# Side-chain requirements of a nanobody interface with a YqgF/RNase H-like domain

A binder at this site on a bacterial YqgF/RNase H-like domain-containing protein must bury nonpolar surface on a helix and neighbouring strand while accommodating the charges and exposed backbone of adjoining loops. All structures and binding effects here are computed estimates that only experiment could confirm.

Target sequence: MNTVPVVLAVDPGSDKIGWAVVGYDLRTYEQGIAFVSEFHRVVRRIIAERRPEVMVMGAGTAGALVLRVLADLQIDLPVRIGDEVGSTAEARRRYFADHPPTGLWRLVPLGLQIPPRPVDDYAAVIIGERYIRTNGLAMAGT

Starting nanobody: QVQLQESGGGLVQAGGSLRLSCAASGSSISGYPTGWYRQAPGKQREFVAISIESLSSTAGSVKGRFTISRDNAKNTVYLQMNSLEPEDTAVYYCNVRIGRRFYWGQGTQVTVSA

Residues are numbered sequentially along each chain, not by an antibody scheme. At the start, the nanobody's CDR1 lies against the target strand at Val79 and Arg80, CDR2 covers the helix around Leu67, and CDR3 meets the loop around Asp76. Every swap is made in the nanobody, on the best design so far.

## 1. Thr58Gly

Thr58 in CDR2 only grazes the target's Arg68. Grafting Thr58Gly onto the starting design loosens its predicted grip. No reliable pose emerges, and so slight a contact hardly explains the loss; glycine may make the loop too flexible.

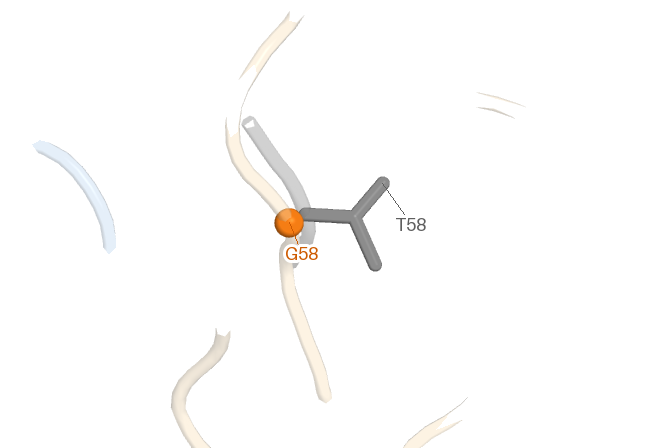
Thr58Gly, with no target residue near enough to draw; close-ups show old side chains in gray, new ones in orange and target residues in blue. These views use one predicted model apiece and draw its polar contacts as dashes; the text follows the consensus of the predictions, so the two can differ.

## 2. Leu55Trp

Leu55 in CDR2 rests on the target's Ala59, Gly63 and Leu67. In terms of predicted binding, Leu55Trp is a step backward. The variant cannot be placed confidently. Small target residues let a side chain approach the backbone closely, and an indole may fit there less well than leucine.

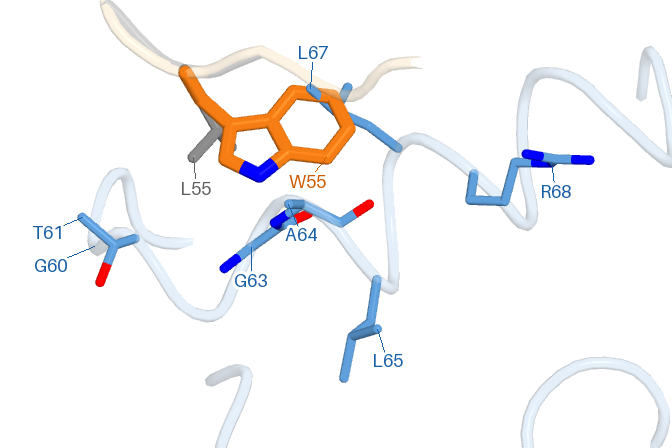
Leu55Trp laid onto the earlier pose, near the target's Gly63, Ala64 and Leu67.

## 3. Ala59Leu + Arg97Tyr

Ala59 in CDR2 brushes the target's Arg68. Arg97 in CDR3 forms a salt bridge with the target's Asp76, packs against Asp76 and Leu77, and hydrogen-bonds to the backbone of Ile75 and Leu77. The computed verdict on the pair is weaker binding, with an uncertain pose. Tyrosine cannot reproduce arginine's charge or multiple hydrogen bonds, although Ala59Leu may share responsibility.

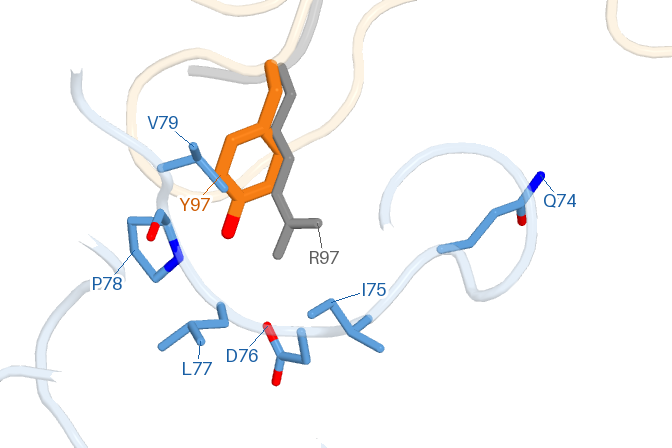
Arg97Tyr laid onto the earlier pose, beside the target's Ile75, Asp76 and Leu77.

## 4. Ile50Trp + Ser56Leu

In CDR2, Ile50 sits against the target's Leu67 and Ala71, while Ser56 skims Ala64 and Leu67. Modelled against the target, this variant loses affinity and finds no dependable pose. Both swaps add bulk beside the helix, and either could disturb an already close fit.

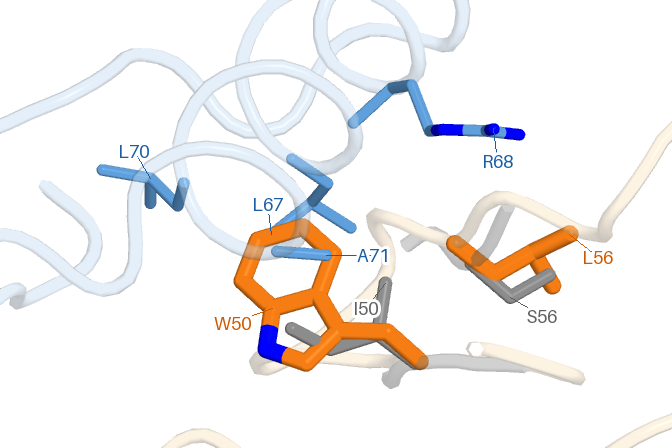
Ile50Trp + Ser56Leu laid onto the earlier pose, near the target's Leu67, Arg68 and Ala71.

## 5. Ile52Leu + Phe102His

Ile52 in CDR2 contacts the target's Leu67, Val79, Arg80 and Ile81; Phe102 in CDR3 has no steady partner. Once both swaps are made, the predicted interaction is strengthened, and both are carried forward.

Leu52 keeps the nonpolar partners but leaves Arg80. His102 lightly touches the target's Ile75 and Asp76, while Arg97 stops packing against Asp76 and Leu77. Leucine's branching may suit the hydrophobic patch, or histidine the polar loop edge; the two effects cannot be separated.

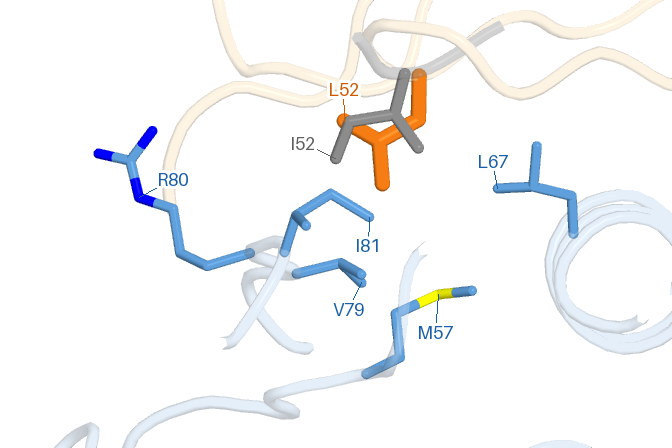
Ile52Leu among the target's Met57, Leu67, Val79, Arg80 and Ile81.

## 6. Glu53Gly + Leu55Pro

The nanobody's Glu53 in CDR2 lies on the target's Ile81, and Leu55 now meets Ala59 and Gly63. With this pair, predicted binding deteriorates sharply. No trustworthy pose remains. Together the swaps remove packing surface and alter backbone freedom, which probably disrupts CDR2.

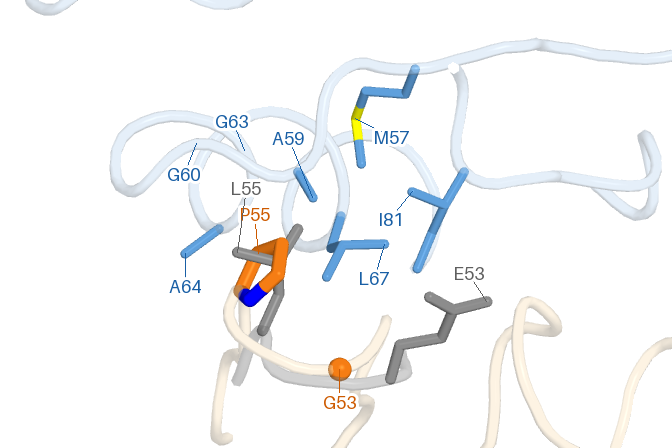
Glu53Gly + Leu55Pro near the target's Ala59, Gly63 and Ile81.

## 7. Arg100Asn

Arg100 in CDR3 hydrogen-bonds to the backbone of the target's Pro52 and lies against Asp76 and Pro78. Introducing Arg100Asn greatly loosens the modelled grip, leaving the pose unresolved. Short, neutral asparagine probably cannot both cover this acidic loop and reach the Pro52 backbone.

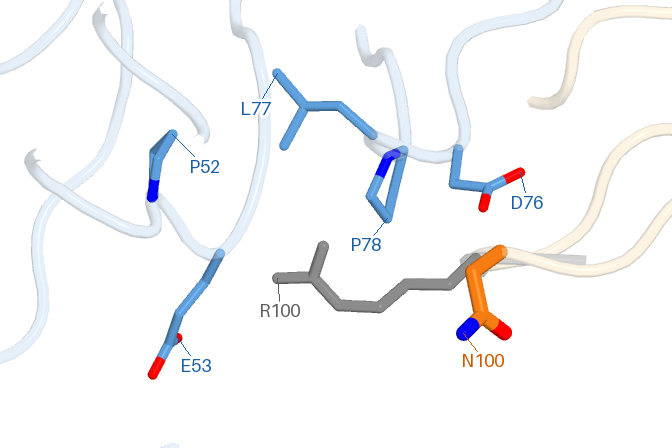
Arg100Asn near the target's Pro52, Glu53, Asp76 and Pro78.

## 8. Leu52Pro

The nanobody's Leu52 bridges helix and strand through the target's Leu67, Val79 and Ile81. For predicted binding, Leu52Pro is a large step backward, and no convincing pose is found. Proline is nonpolar, but it probably lacks the reach for this patch and may distort the loop.

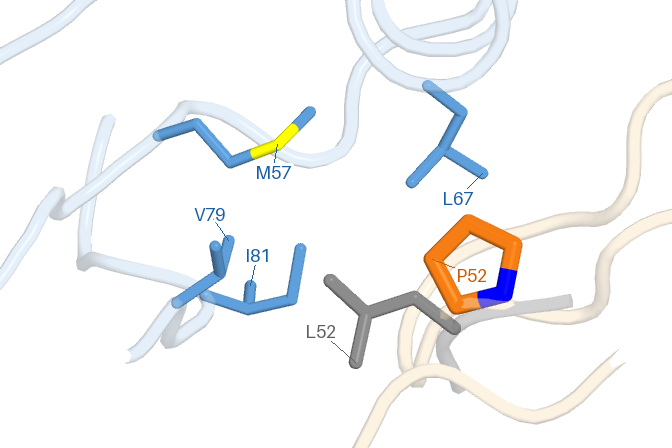
Leu52Pro laid onto the earlier pose, facing the target's Leu67, Val79 and Ile81.

## 9. Ile50Leu + Ser57Arg

Ile50 contacts the target's Leu67 and Ala71, and Ser57 in CDR2 just reaches Ala64 and Arg68. The calculation calls binding much weaker and offers no reliable pose. A bulky, charged residue may crowd the helix near Arg68, or the changed branching at position 50 may spoil its packing.

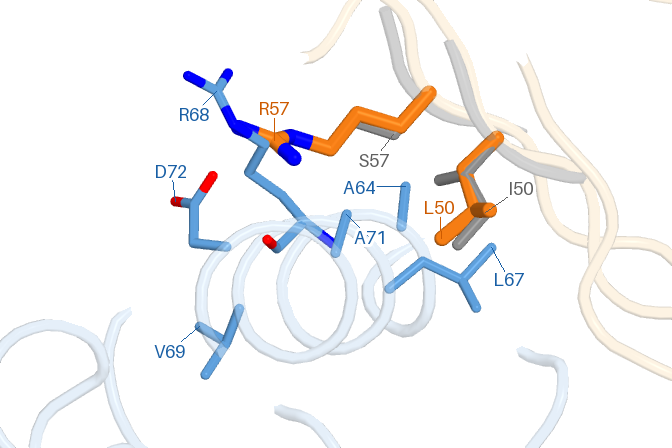
Ile50Leu + Ser57Arg laid onto the earlier pose, near the target's Ala64, Leu67, Arg68 and Ala71.

## 10. Ser54Gln + Leu55Gly

Ser54 in CDR2 grazes the target's Ala59, while Leu55 covers Ala59 and Gly63. This variant shows a large loss in computed affinity and cannot be positioned confidently. Removing leucine plausibly uncovers the start of the helix, though the longer glutamine could also interfere.

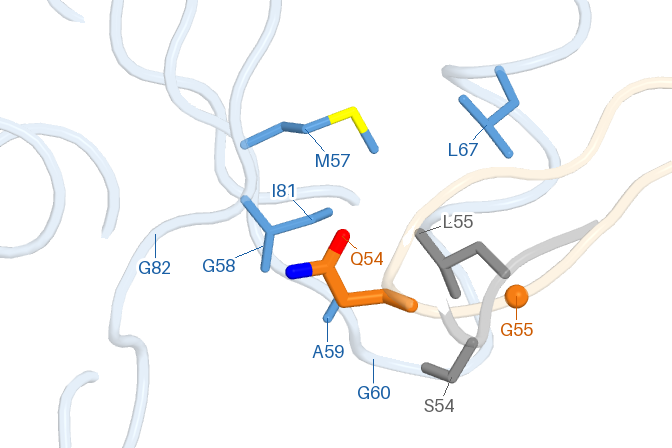
Ser54Gln + Leu55Gly laid onto the earlier pose, near the target's Gly58, Ala59 and Gly60.

## 11. Arg100Lys

Arg100 spans the target's Asp76, Pro78 and the Pro52 backbone. Once Arg100Lys is made, the modelled interaction is undermined, though less severely than with asparagine. The pose is again uncertain. Lysine retains the charge and much of the length, suggesting that arginine's flat, multiply hydrogen-bonding guanidinium also matters.

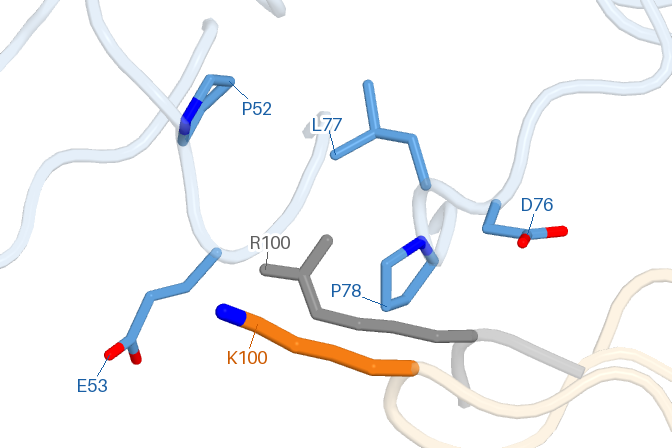
Arg100Lys near the target's Pro52, Glu53, Asp76 and Pro78.

## 12. Tyr32Ala

Tyr32 in CDR1 leans on the target's Arg80. With Tyr32Ala, predicted binding improves over the best design so far, and the swap is kept. Ala32 makes no steady contact, so the contacts do not explain the gain. Removing the ring may let nearby residues settle more favorably.

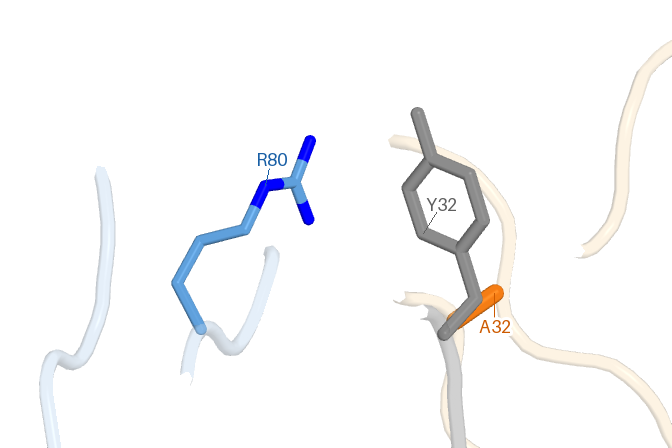
Tyr32Ala beside the target's Arg80.

## 13. Ser51Ala + Arg97Phe

Ser51 in CDR2 brushes the target's Leu67, and Arg97 now hydrogen-bonds to the backbone of Leu70. Adding this pair loosens the predicted grip.

Ala51 keeps the light contact, while Phe97 packs against the target's Asp76, Leu77 and Pro78. The nanobody's Tyr37 gains contact with Gln74, and Arg100 a hydrogen bond to the backbone of the target's Glu53, but Arg100 no longer packs on Asp76, nor His102 on Ile75. Aromatic packing may be a poor substitute for arginine's backbone bonding, consistent with round 3, although neither round isolates position 97.

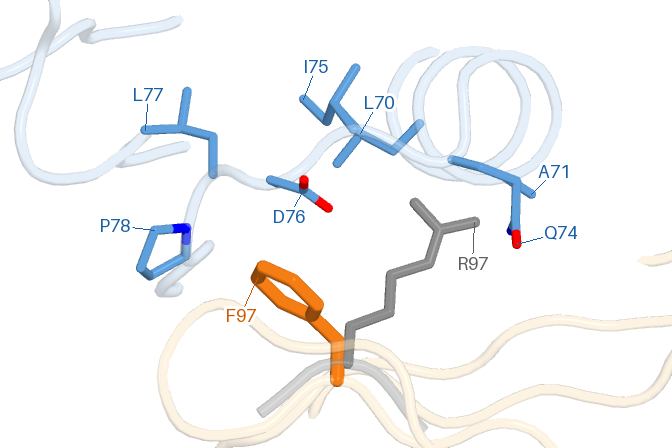
Arg97Phe near the target's Leu70, Asp76, Leu77 and Pro78.

## 14. Ser57Asp

Ser57 now rests against the target's Ala64. In computed binding, Ser57Asp falls behind the best design so far. Asp57 keeps that contact but forms no salt bridge with nearby Arg68. Taken with round 9, this suggests that a small, neutral residue suits the position better than either charge.

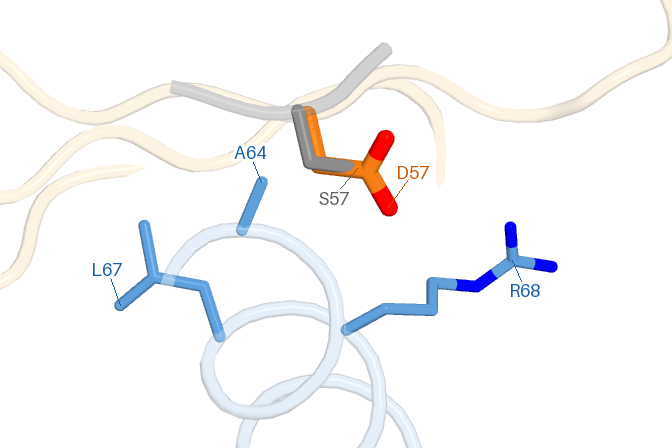
Ser57Asp beside the target's Ala64, Leu67 and Arg68.

## 15. Gly99Trp

Gly99 in CDR3 skims the target's Asp76, Leu77 and Pro78. The prediction for Gly99Trp is weakened binding. Tryptophan touches the same residues just as lightly, so the contacts give no clear reason; the loop may need glycine's backbone freedom.

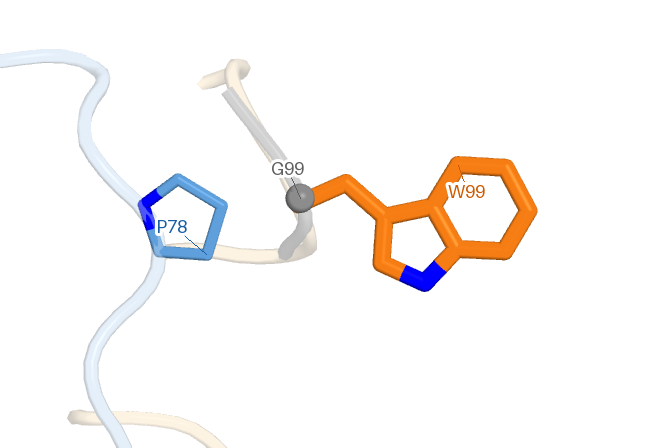
Gly99Trp near the target's Pro78.

## 16. Pro33Leu

Pro33 in CDR1 contacts the target's Val79. Modelled against the target, Pro33Leu brings a large gain in affinity and is carried forward. Leu33 packs against the target's Leu70 instead. Its longer side chain probably reaches hydrophobic helix surface that proline cannot, extending the patch engaged by Ile50 and Leu52.

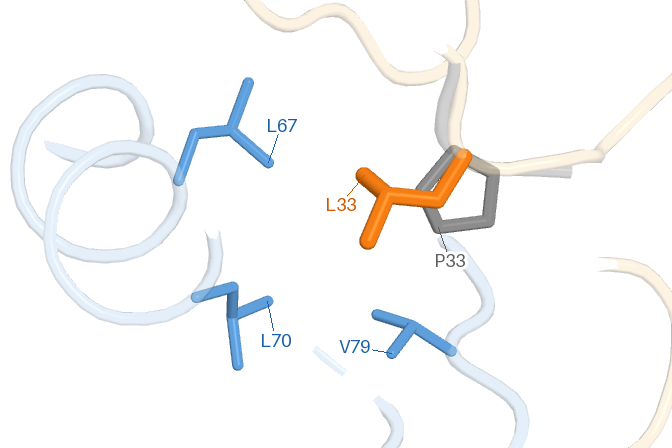
Pro33Leu facing the target's Leu67, Leu70 and Val79.

## 17. Glu53Ile

The nanobody's Glu53 lies against the target's Ile81. Once Glu53Ile is made, the predicted interaction is undermined. Ile53 keeps that contact, but Arg100 loses a salt bridge to the target's own Glu53. Extra hydrophobicity apparently offers little here, and the contacts do not show how the change reaches CDR3.

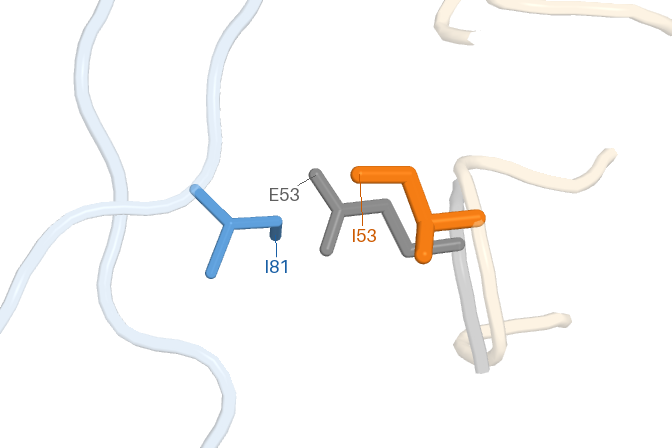
Glu53Ile beside the target's Ile81.

## What the target asks of a binder

The best design overall comes from round 16 and carries Tyr32Ala + Pro33Leu + Ile52Leu + Phe102His. It is predicted to bind far better than the starting nanobody, with a confidently modelled interface.

Final nanobody: QVQLQESGGGLVQAGGSLRLSCAASGSSISGALTGWYRQAPGKQREFVAISLESLSSTAGSVKGRFTISRDNAKNTVYLQMNSLEPEDTAVYYCNVRIGRRHYWGQGTQVTVSA

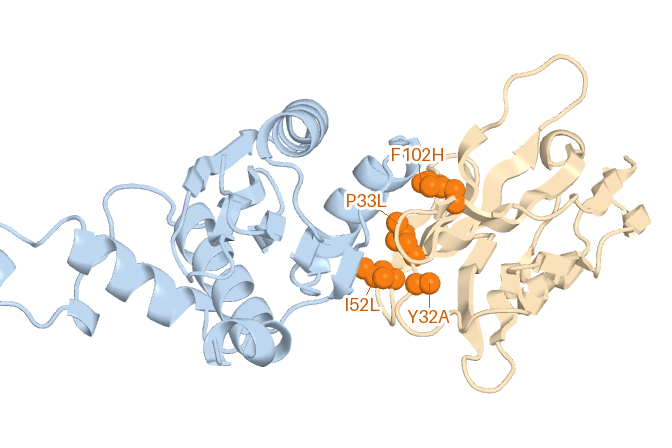
The final complex, with the target pale blue, the nanobody pale orange and side chains that differ from the start as orange spheres.

The predictions favor medium-sized aliphatic side chains over the target's helix and strand: Leu33 on Leu70, Ile50 on Leu67 and Ala71, Leu52 on Leu67, Val79 and Ile81, and Leu55 on Gly63 and Leu67. The nanobody's Glu53 also covers Ile81. Two untested framework residues border this patch, with Phe47 against Arg68 and Ala71, and Tyr37 hydrogen-bonded to the Ala71 backbone.

Along the target's loops, the predictions favor hydrogen-bond donors. Arg97 engages the backbone of Leu70 and Leu73, while His102 packs on Gln74 and bonds to the Ile75 backbone. Arg100 bonds to the backbone of Pro52 and Asp76, lies over Asp76 and Pro78, and pairs with the target's Glu53; even lysine is a poorer choice there.

Elsewhere on the nanobody, the models prefer small residues at positions 32, 57 and 99, and glutamate over isoleucine at 53. They disfavor tryptophan at 55, proline at 52 and glycine at 58. With less certainty, because the swaps came in pairs, they also argue against replacing Ile50, shortening Leu55 or exchanging Arg97 for an aromatic ring.